The binder covers a patch of helix and strand on a bacterial toxin of the RelE/ParE family, part of a type II toxin-antitoxin system. The patch includes the exposed edge of a strand near the start of the toxin's chain and a neighbouring helical surface, where hydrophobic side chains lie beside arginines and other polar residues. All the structures and effects on binding described here are inferred by computation, and none has been observed in an experiment.

The target's sequence is: MSYRIEWLRSAVRELNALPVPVAMRIGEAVGRLAEKPRPSGCKKLTGHKDLWRIRIGNYRVIYFIGDAIKLVRIEKVSDRKDAYR

The starting binder, 93 residues long, is: MSLKKKFKKELKKLYKKFEKLSNEILDFAKENGVISNRLVNALIEVAYILQEIYYYLKKGGNNPEKIKKLIKEFKKKVKKYEKILKEEKKKNQ

A model of the two together, with the target as the first chain:
């Protein structure tokens, strides 16, 4: 059963500020989280319960995974410099 | 020259429409806290077509049938977005 994906308002605002080709690649990668919320190359963020990160080019997507309710919530889209390392 | 000016004015109208859709999704999120992936992807699809129109015109494209087809695709993606937004507003009420 696939995960439902939702976005925080702030994450959508960040996405809207990106060049369209980047936003499209992020949207595609996020869509894949519905079937595989922990894809190859994802990392769990230290010090943050249930927060994960994937990379798309120079950008990172920070998301929450709620396995019990089959939820992925996109919380941040940012430049790699400003994201959790 | 006047054709180039007409295309620039038309492109500006499409950007204004996209800006309105972008504001609508954020306003909806104010009331609901979150935005569905389905609605976000629909907005990205509108943005993608808008970019295709922009680059076609920037590279000197002037084929009226190609431009008409791209604008038709833009309107199709806008209608898809508007349908999804309407459906999601019903769910939250």
């Amino acid at each position: 059963m696939s995960y439902r994906i939702e976005w925080l308002r702030s994450a959508v605002r960040e996405l809207n500020a990106l060049p369209v080709p980047v936003a499209m690649r992020i949207g595609e990668a996020v869509g894949r989280l519905a079937e595989k919320p922990r894809p190859s190359g994802c990392k769990k963020l230290t010090g943050h319960k249930d927060l994960w990160r994937i990379r798309i080019g120079n950008y990172r997507v920070i998301y929450f995974i709620g396995d019990a309710i089959k939820l992925v919530r996109i919380e941040k889209v940012s430049d790699r410099k400003d994201a959790y390392r | 020259m006047s054709l180039k000016k007409k295309f620039k004015k038309e492109l500006k109208k499409l950007y204004k429409k996209f800006e309105k859709l972008s504001n609508e999704i954020l306003d909806f999120a104010k009331e609901n806290g979150v935005i569905s992936n389905r609605l976000v992807n629909a907005l990205i699809e509108v943005a993608y077509i808008l970019q295709e129109i922009y680059y076609y015109l920037k590279k000197g494209g002037n084929n009226p049938e190609k431009i008409k087809k791209l604008i038709k695709e833009f309107k199709k993606k806008v209608k898809k977005y508007e349908k999804i937004l309407k459906e999601e507003k019903k769910k939250n009420q």

At the outset, the binder's first helix lies against Arg9, Val12, Arg13 and Asn16 of the target. A short strand follows, and here the backbones of the two proteins hydrogen bond, binder Ile35 to target Trp7 and, just beyond the strand, binder Asn37 to target Ile5. The binder's second helix then crosses the target's Trp7, Leu15, Val20, Pro21 and Met24. Each new design is made by mutating the best design so far and is compared with it. Mutated residues always belong to the binder.

The first design has glutamate in place of Leu26 and methionine in place of Gly33, and by the model it is far less likely to bind than the start. Leu26, in the first helix, rests against the target's Arg9, Val12 and Arg13 and makes a backbone hydrogen bond with Arg9. Gly33, in a loop, only grazes target residues Trp7 to Arg9. The mutant cannot be placed reliably on the target, so its contacts are unknown. Glutamate might seem a natural partner for arginines, but their long hydrocarbon stems and the adjacent valine may suit leucine better. Replacing the flexible glycine could also strain the loop.

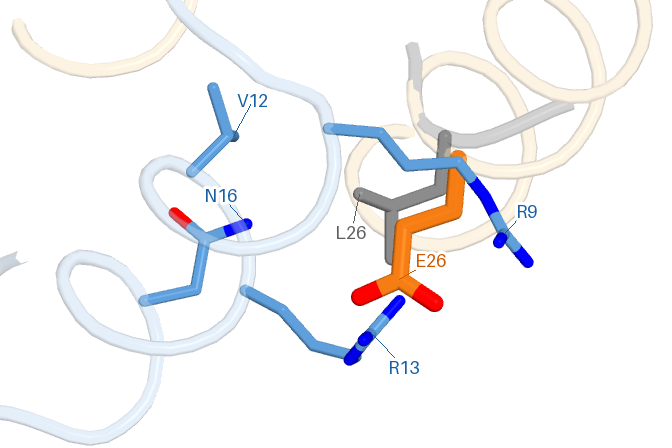
Glutamate in place of Leu26 near the target's Arg9, Val12, Arg13 and Asn16, with the old side chain gray, the new one orange and target residues blue. The close-ups each come from a single predicted structure, whose polar contacts are dashed; the description keeps to bonds found in a majority of the models.

With glutamate in place of Val34 and histidine in place of Asn41, the modelled chance of binding falls steeply. Val34 sits on the binder's strand against the target's Glu6, while Asn41, in the second helix, lies at the edge of contact with target Gly27. No dependable complex emerges. A glutamate beside Glu6 would bring negative charges together, which is a plausible cause, although the bulkier histidine may contribute.

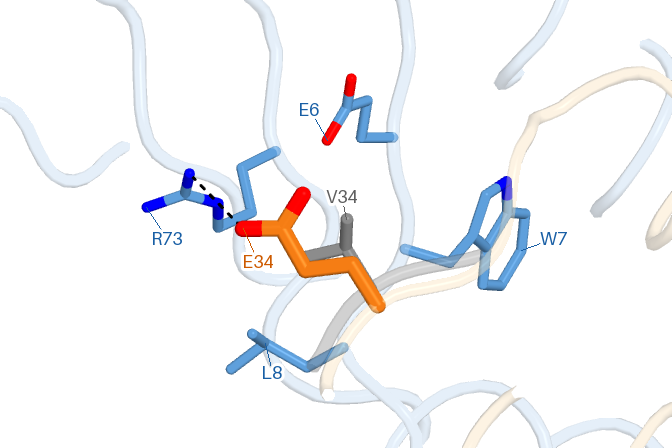
Glutamate in place of Val34, with the target's Glu6, Trp7, Leu8 and Arg73.

Histidine in place of Ser22, on its own, makes the binder less likely to bind, by the model. The serine, in the first helix, hydrogen bonds to the target's Asn16, and with histidine there the binder's position becomes uncertain. Histidine can form hydrogen bonds too, but its ring may be too large for a spacing that suits a small hydroxyl group.

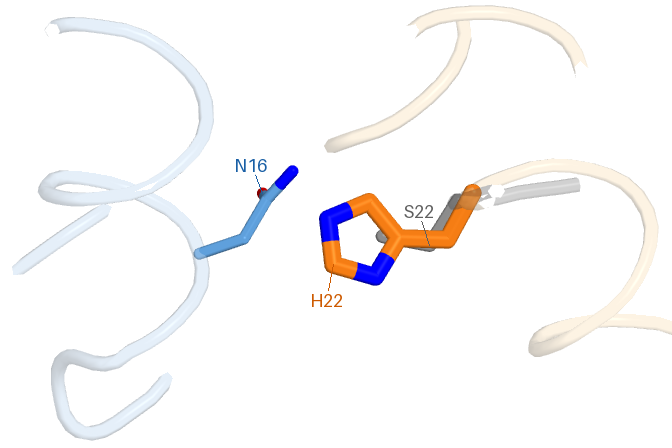
Histidine in place of Ser22, beside the target's Asn16.

The next design carries threonine in place of Val34 and methionine in place of Asn37. The model finds it more likely to bind, and it becomes the best design so far. Threonine has the branched shape of valine, which favors strands, and adds a hydroxyl group. It stays against the target's Glu6, now hydrogen bonds to it, and also touches Trp7. At the start of the second helix, Met37 gives up the asparagine's hydrogen bond to Trp7 but keeps the backbone bond to Ile5, and its long side chain lies against the target's Ile5, Trp7, Gly27 and Val30. The added polar bond and the wider hydrophobic contact could both help, and this comparison cannot divide the credit.

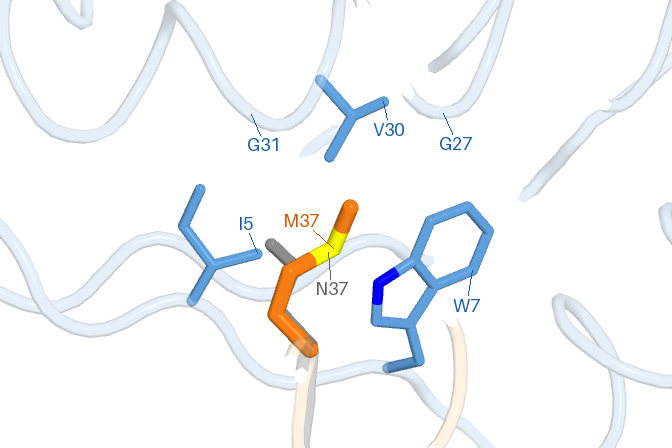
Methionine in place of Asn37, among the target's Ile5, Trp7, Gly27, Val30 and Gly31.

Glycine in place of Ala29, together with leucine in place of Met37, lowers the predicted likelihood of binding. Without the alanine's methyl group, position 29 of the first helix hardly meets the target's Arg9, and the binder's Lys30 loses its contact with that arginine as well. Leu37 retains the backbone bond and the contact with Ile5 but no longer reaches Trp7, Gly27 or Val30. Leucine is hydrophobic like methionine, yet shorter and branched, so reach may matter here. Glycine also tends to destabilize helices, giving another possible reason for the loss.

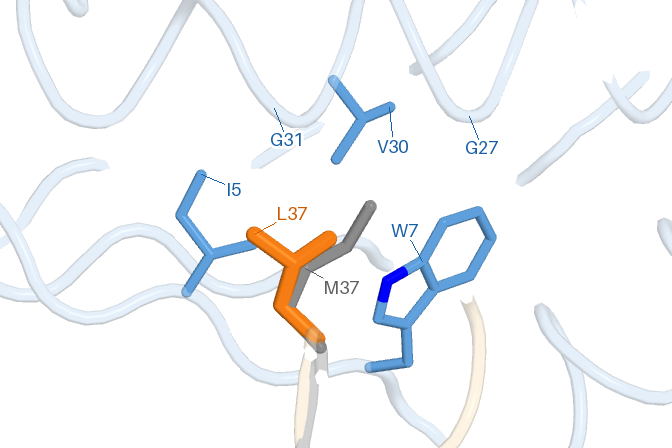
Leucine in place of Met37, with the target's Ile5, Trp7, Gly27, Val30 and Gly31.

A design with isoleucine in place of Val40 and phenylalanine in place of Ile44 is much less likely to bind, according to the model. Both positions face the target from the second helix, Val40 touching Trp7 and Ile44 touching Leu15 and Met24. The mutant has no well-defined placement. Both mutations add bulk where the surfaces already meet, so crowding is a reasonable inference.

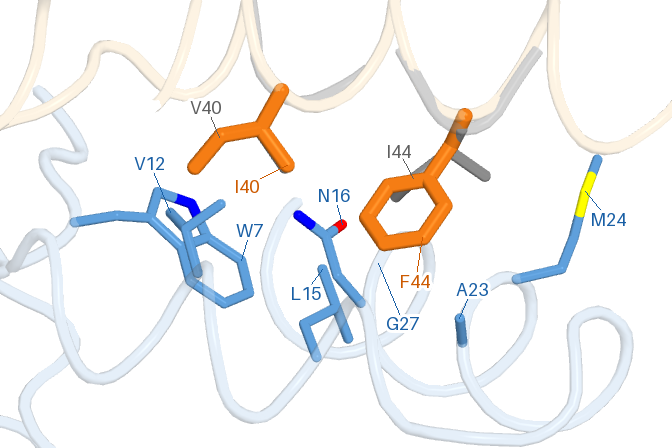
Phenylalanine in place of Ile44 and isoleucine in place of Val40, laid onto the earlier design's pose near the target's Trp7, Leu15 and Met24.

When the binder has leucine in place of Ile44 and methionine in place of Glu45, the model rates it more likely to bind, and both mutations are carried forward. Leucine is the same size as isoleucine but branches farther from the backbone. It preserves the contacts with the target's Leu15 and Met24 and adds Ala23. Glu45 has no consistent partner on the target, whereas Met45 settles against Met24. Together they appear to cover this hydrophobic surface more fully without enlarging residue 44.

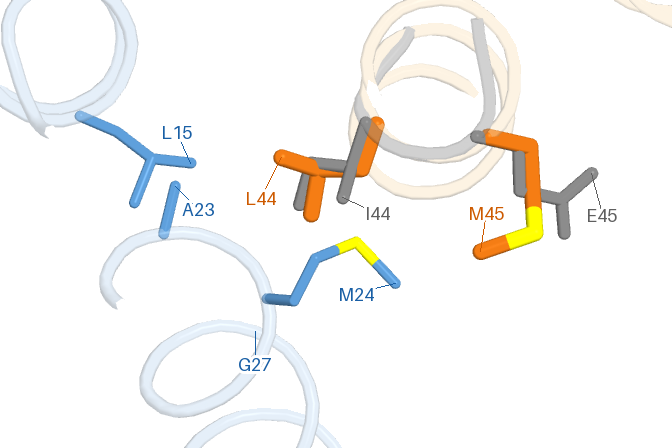
Leucine in place of Ile44 and methionine in place of Glu45, with the target's Leu15, Ala23, Met24 and Gly27.

Binding becomes far less likely in the model with alanine in place of Ser36 and leucine in place of Ala47. Ser36, on the strand, brushes the target's Ile5 and Trp7, and alanine brushes only Ile5. In the second helix, Leu47 touches target Val20 just as Ala47 does. These small differences do not explain so large a loss. The leucine may be too big for its space, or the serine may help to shape the start of the second helix.

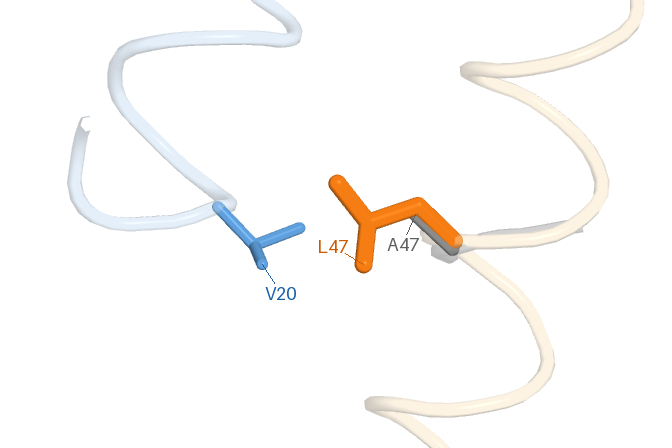
Leucine in place of Ala47, beside the target's Val20.

Phenylalanine in place of Val40 and tryptophan in place of Ala47 give a design that the model judges far less likely to bind. The original small side chains lie against the target's Trp7 and Val20 respectively, and with large rings at both positions no trustworthy complex forms. The rings may hold the helix away from the target. Each design that enlarges either position has now fared badly, though always with another mutation present.

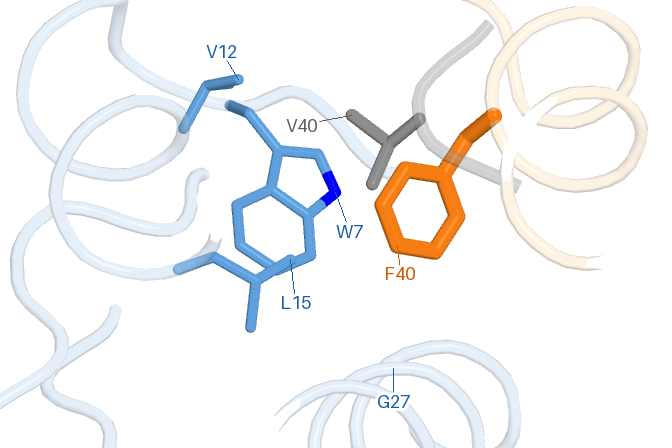
Phenylalanine in place of Val40, with the target's Trp7, Val12, Leu15 and Gly27.

Valine in place of Ile35 is a single mutation that makes the binder more likely to bind, by the model, and this is now the best design so far. Like isoleucine, valine makes the backbone hydrogen bond from the binder's strand to the target's Trp7 and touches Val12. The contacts therefore do not account for the gain. Valine keeps the strand-favoring branch with one carbon fewer, and may simply fit more comfortably.

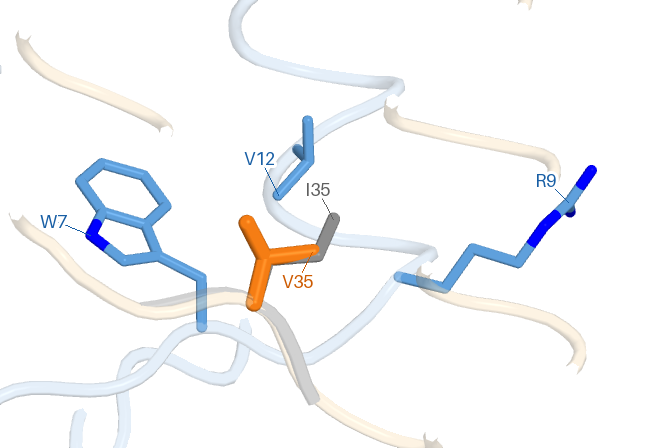
Valine in place of Ile35, near the target's Trp7, Arg9 and Val12.

Another design puts tyrosine in place of Leu26 and leucine in place of Ala29, and its computed chance of binding drops sharply. In the best design so far, both residues lie against the target's Arg9, and Leu26 also meets Val12 and Arg13. The model cannot settle on a position for the mutant. Larger side chains on successive turns of the first helix may leave too little room for Arg9, though either alone could be responsible.

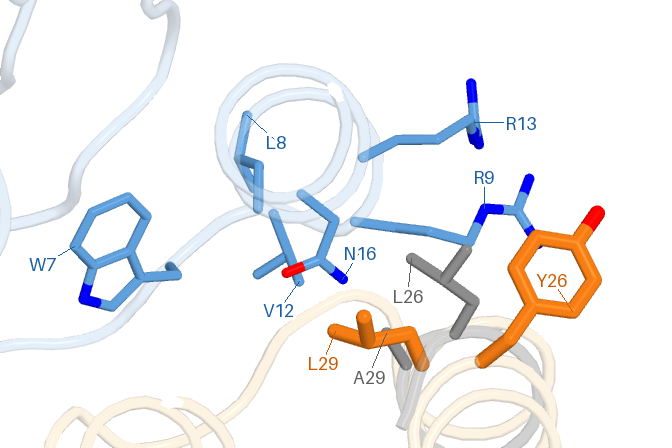
Tyrosine in place of Leu26 and leucine in place of Ala29, facing the target's Arg9, Val12 and Arg13.

With phenylalanine in place of Leu43, the design is less likely to bind, by the model. The leucine, in the second helix, makes only glancing contact with the target's Asn16, while the phenylalanine presses against it. More contact is thus not always an advantage. A hydrophobic ring may be a poor neighbour for the polar amide, or it may disturb the binder's own packing.

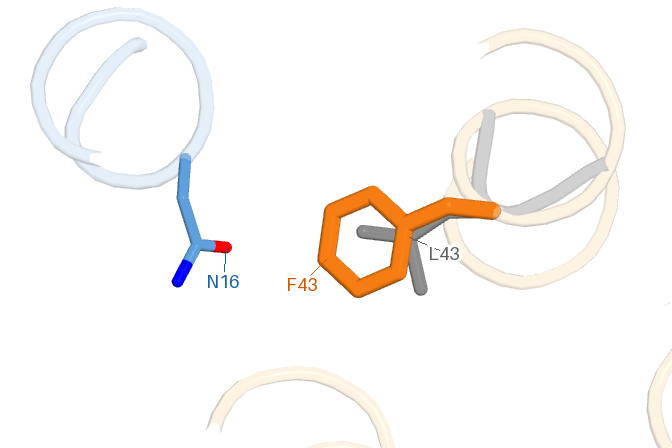
Phenylalanine in place of Leu43, beside the target's Asn16.

Isoleucine in place of Tyr48 leaves the modelled likelihood of binding about the same, and the tyrosine stays. Either side chain reaches from the second helix to the target's Met24. This suggests that a hydrophobic surface suffices here, with no particular need for the ring or its hydroxyl group.

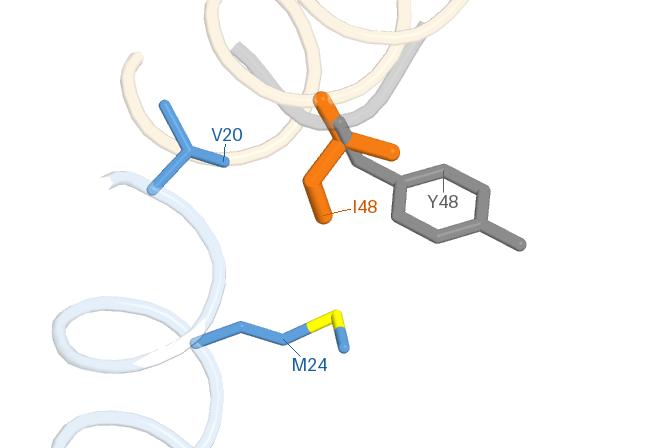
Isoleucine in place of Tyr48, with the target's Val20 and Met24.

The model considers a design with glutamate in place of Leu26 and methionine in place of Val35 far less likely to bind, and cannot place it with any certainty. The mutations remove the leucine that spans the target's Arg9, Val12 and Arg13, along with the compact valine that touches Val12 and pairs with Trp7. Glu26 has now appeared in two poor designs, which casts suspicion on it without proving the case. The long, unbranched methionine may also fit badly on the strand.

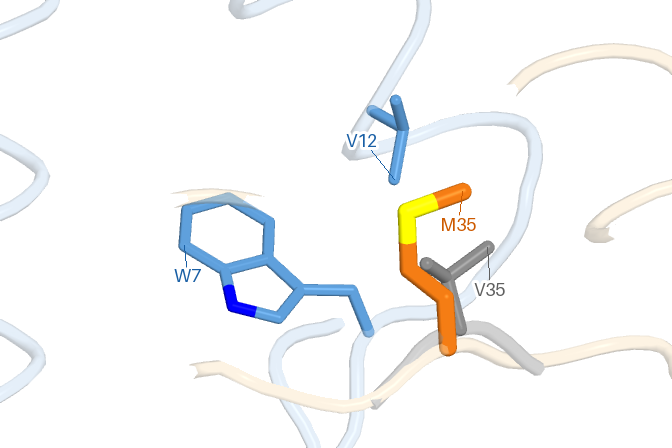
Methionine in place of Val35, near the target's Trp7 and Val12.

Tyrosine in place of Gln51 raises the predicted likelihood of binding, and the mutation is kept. Both residues, farther along the second helix, touch the target's Val20 and Pro21. Since the partners are unchanged, the gain probably comes from the quality of the contact. A flat aromatic ring is a good match for proline and valine, and may cover them better than a flexible, polar glutamine does.

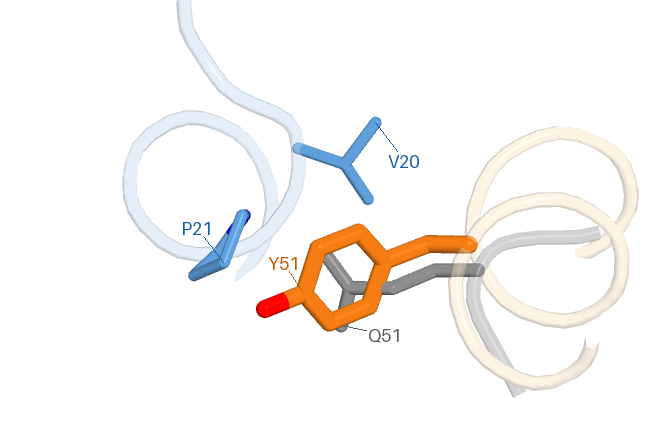
Tyrosine in place of Gln51, against the target's Val20 and Pro21.

A design with glutamate in place of Lys30 and aspartate in place of Glu52 is about as likely to bind as the best design so far, by the model, and is not carried forward. Lys30, in the first helix, by now scarcely reaches the target's Arg9, whereas Glu30 lies against it and forms a salt bridge. Position 52 has no steady contact with either side chain, and the binder's Tyr48 gains one with target Val20. The new salt bridge brings no clear benefit, perhaps because pairing charges on an exposed surface repays little more than the cost of displacing their water.

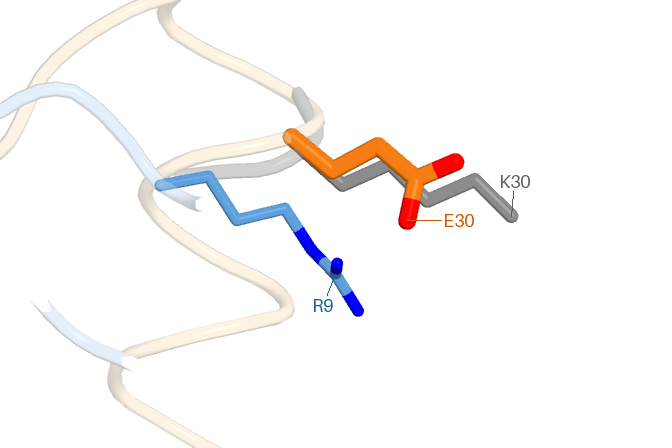
Glutamate in place of Lys30, beside the target's Arg9.

The best design overall is the one that introduces Tyr51, and it also carries Thr34, Val35, Met37, Leu44 and Met45. By the model it is far more likely to bind than the start, and its interface is predicted with confidence.

Its sequence is: MSLKKKFKKELKKLYKKFEKLSNEILDFAKENGTVSMRLVNALLMVAYILYEIYYYLKKGGNNPEKIKKLIKEFKKKVKKYEKILKEEKKKNQ

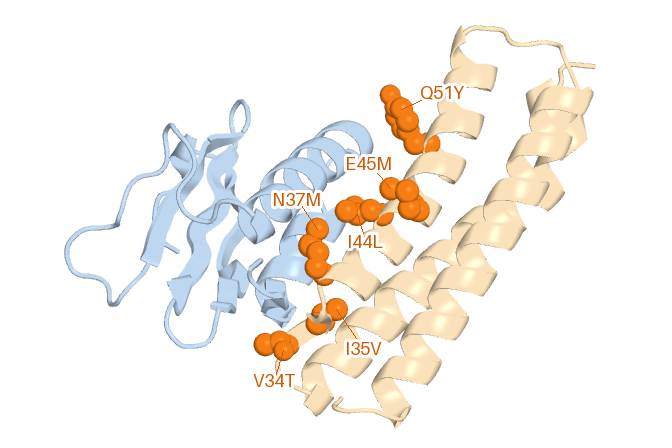
The whole final complex, with the target pale blue, the binder pale orange and the side chains that differ from the start as orange spheres.

Against this target, the predictions favor a binder that pairs with the exposed strand and covers the adjacent helical surface with closely fitted hydrophobic side chains. Backbone hydrogen bonds from binder positions 35 and 37 hold the target's Trp7 and Ile5. The preferred side chains there are a compact valine at 35 and a long, flexible methionine at 37 that reaches Gly27 and Val30, with threonine at 34 offering a hydrogen bond to Glu6. In the first helix, Ile25, Leu26 and a small Ala29 cover the target's Val12, Arg9 and Arg13. In the second, Leu44, Met45 and a tyrosine or isoleucine at 48 gather around target Met24, and an aromatic ring at 51 covers Val20 and Pro21.

The predictions disfavor histidine at binder position 22 and phenylalanine at 43, both beside the target's Asn16. They also argue against added bulk at 26, 29, 40, 44 and 47, glycine at 29 and glutamate at 26 or 34, although that evidence comes from paired mutations. The designs they favor improve the fit and chemistry of the contacts while keeping small side chains where the two proteins already lie close.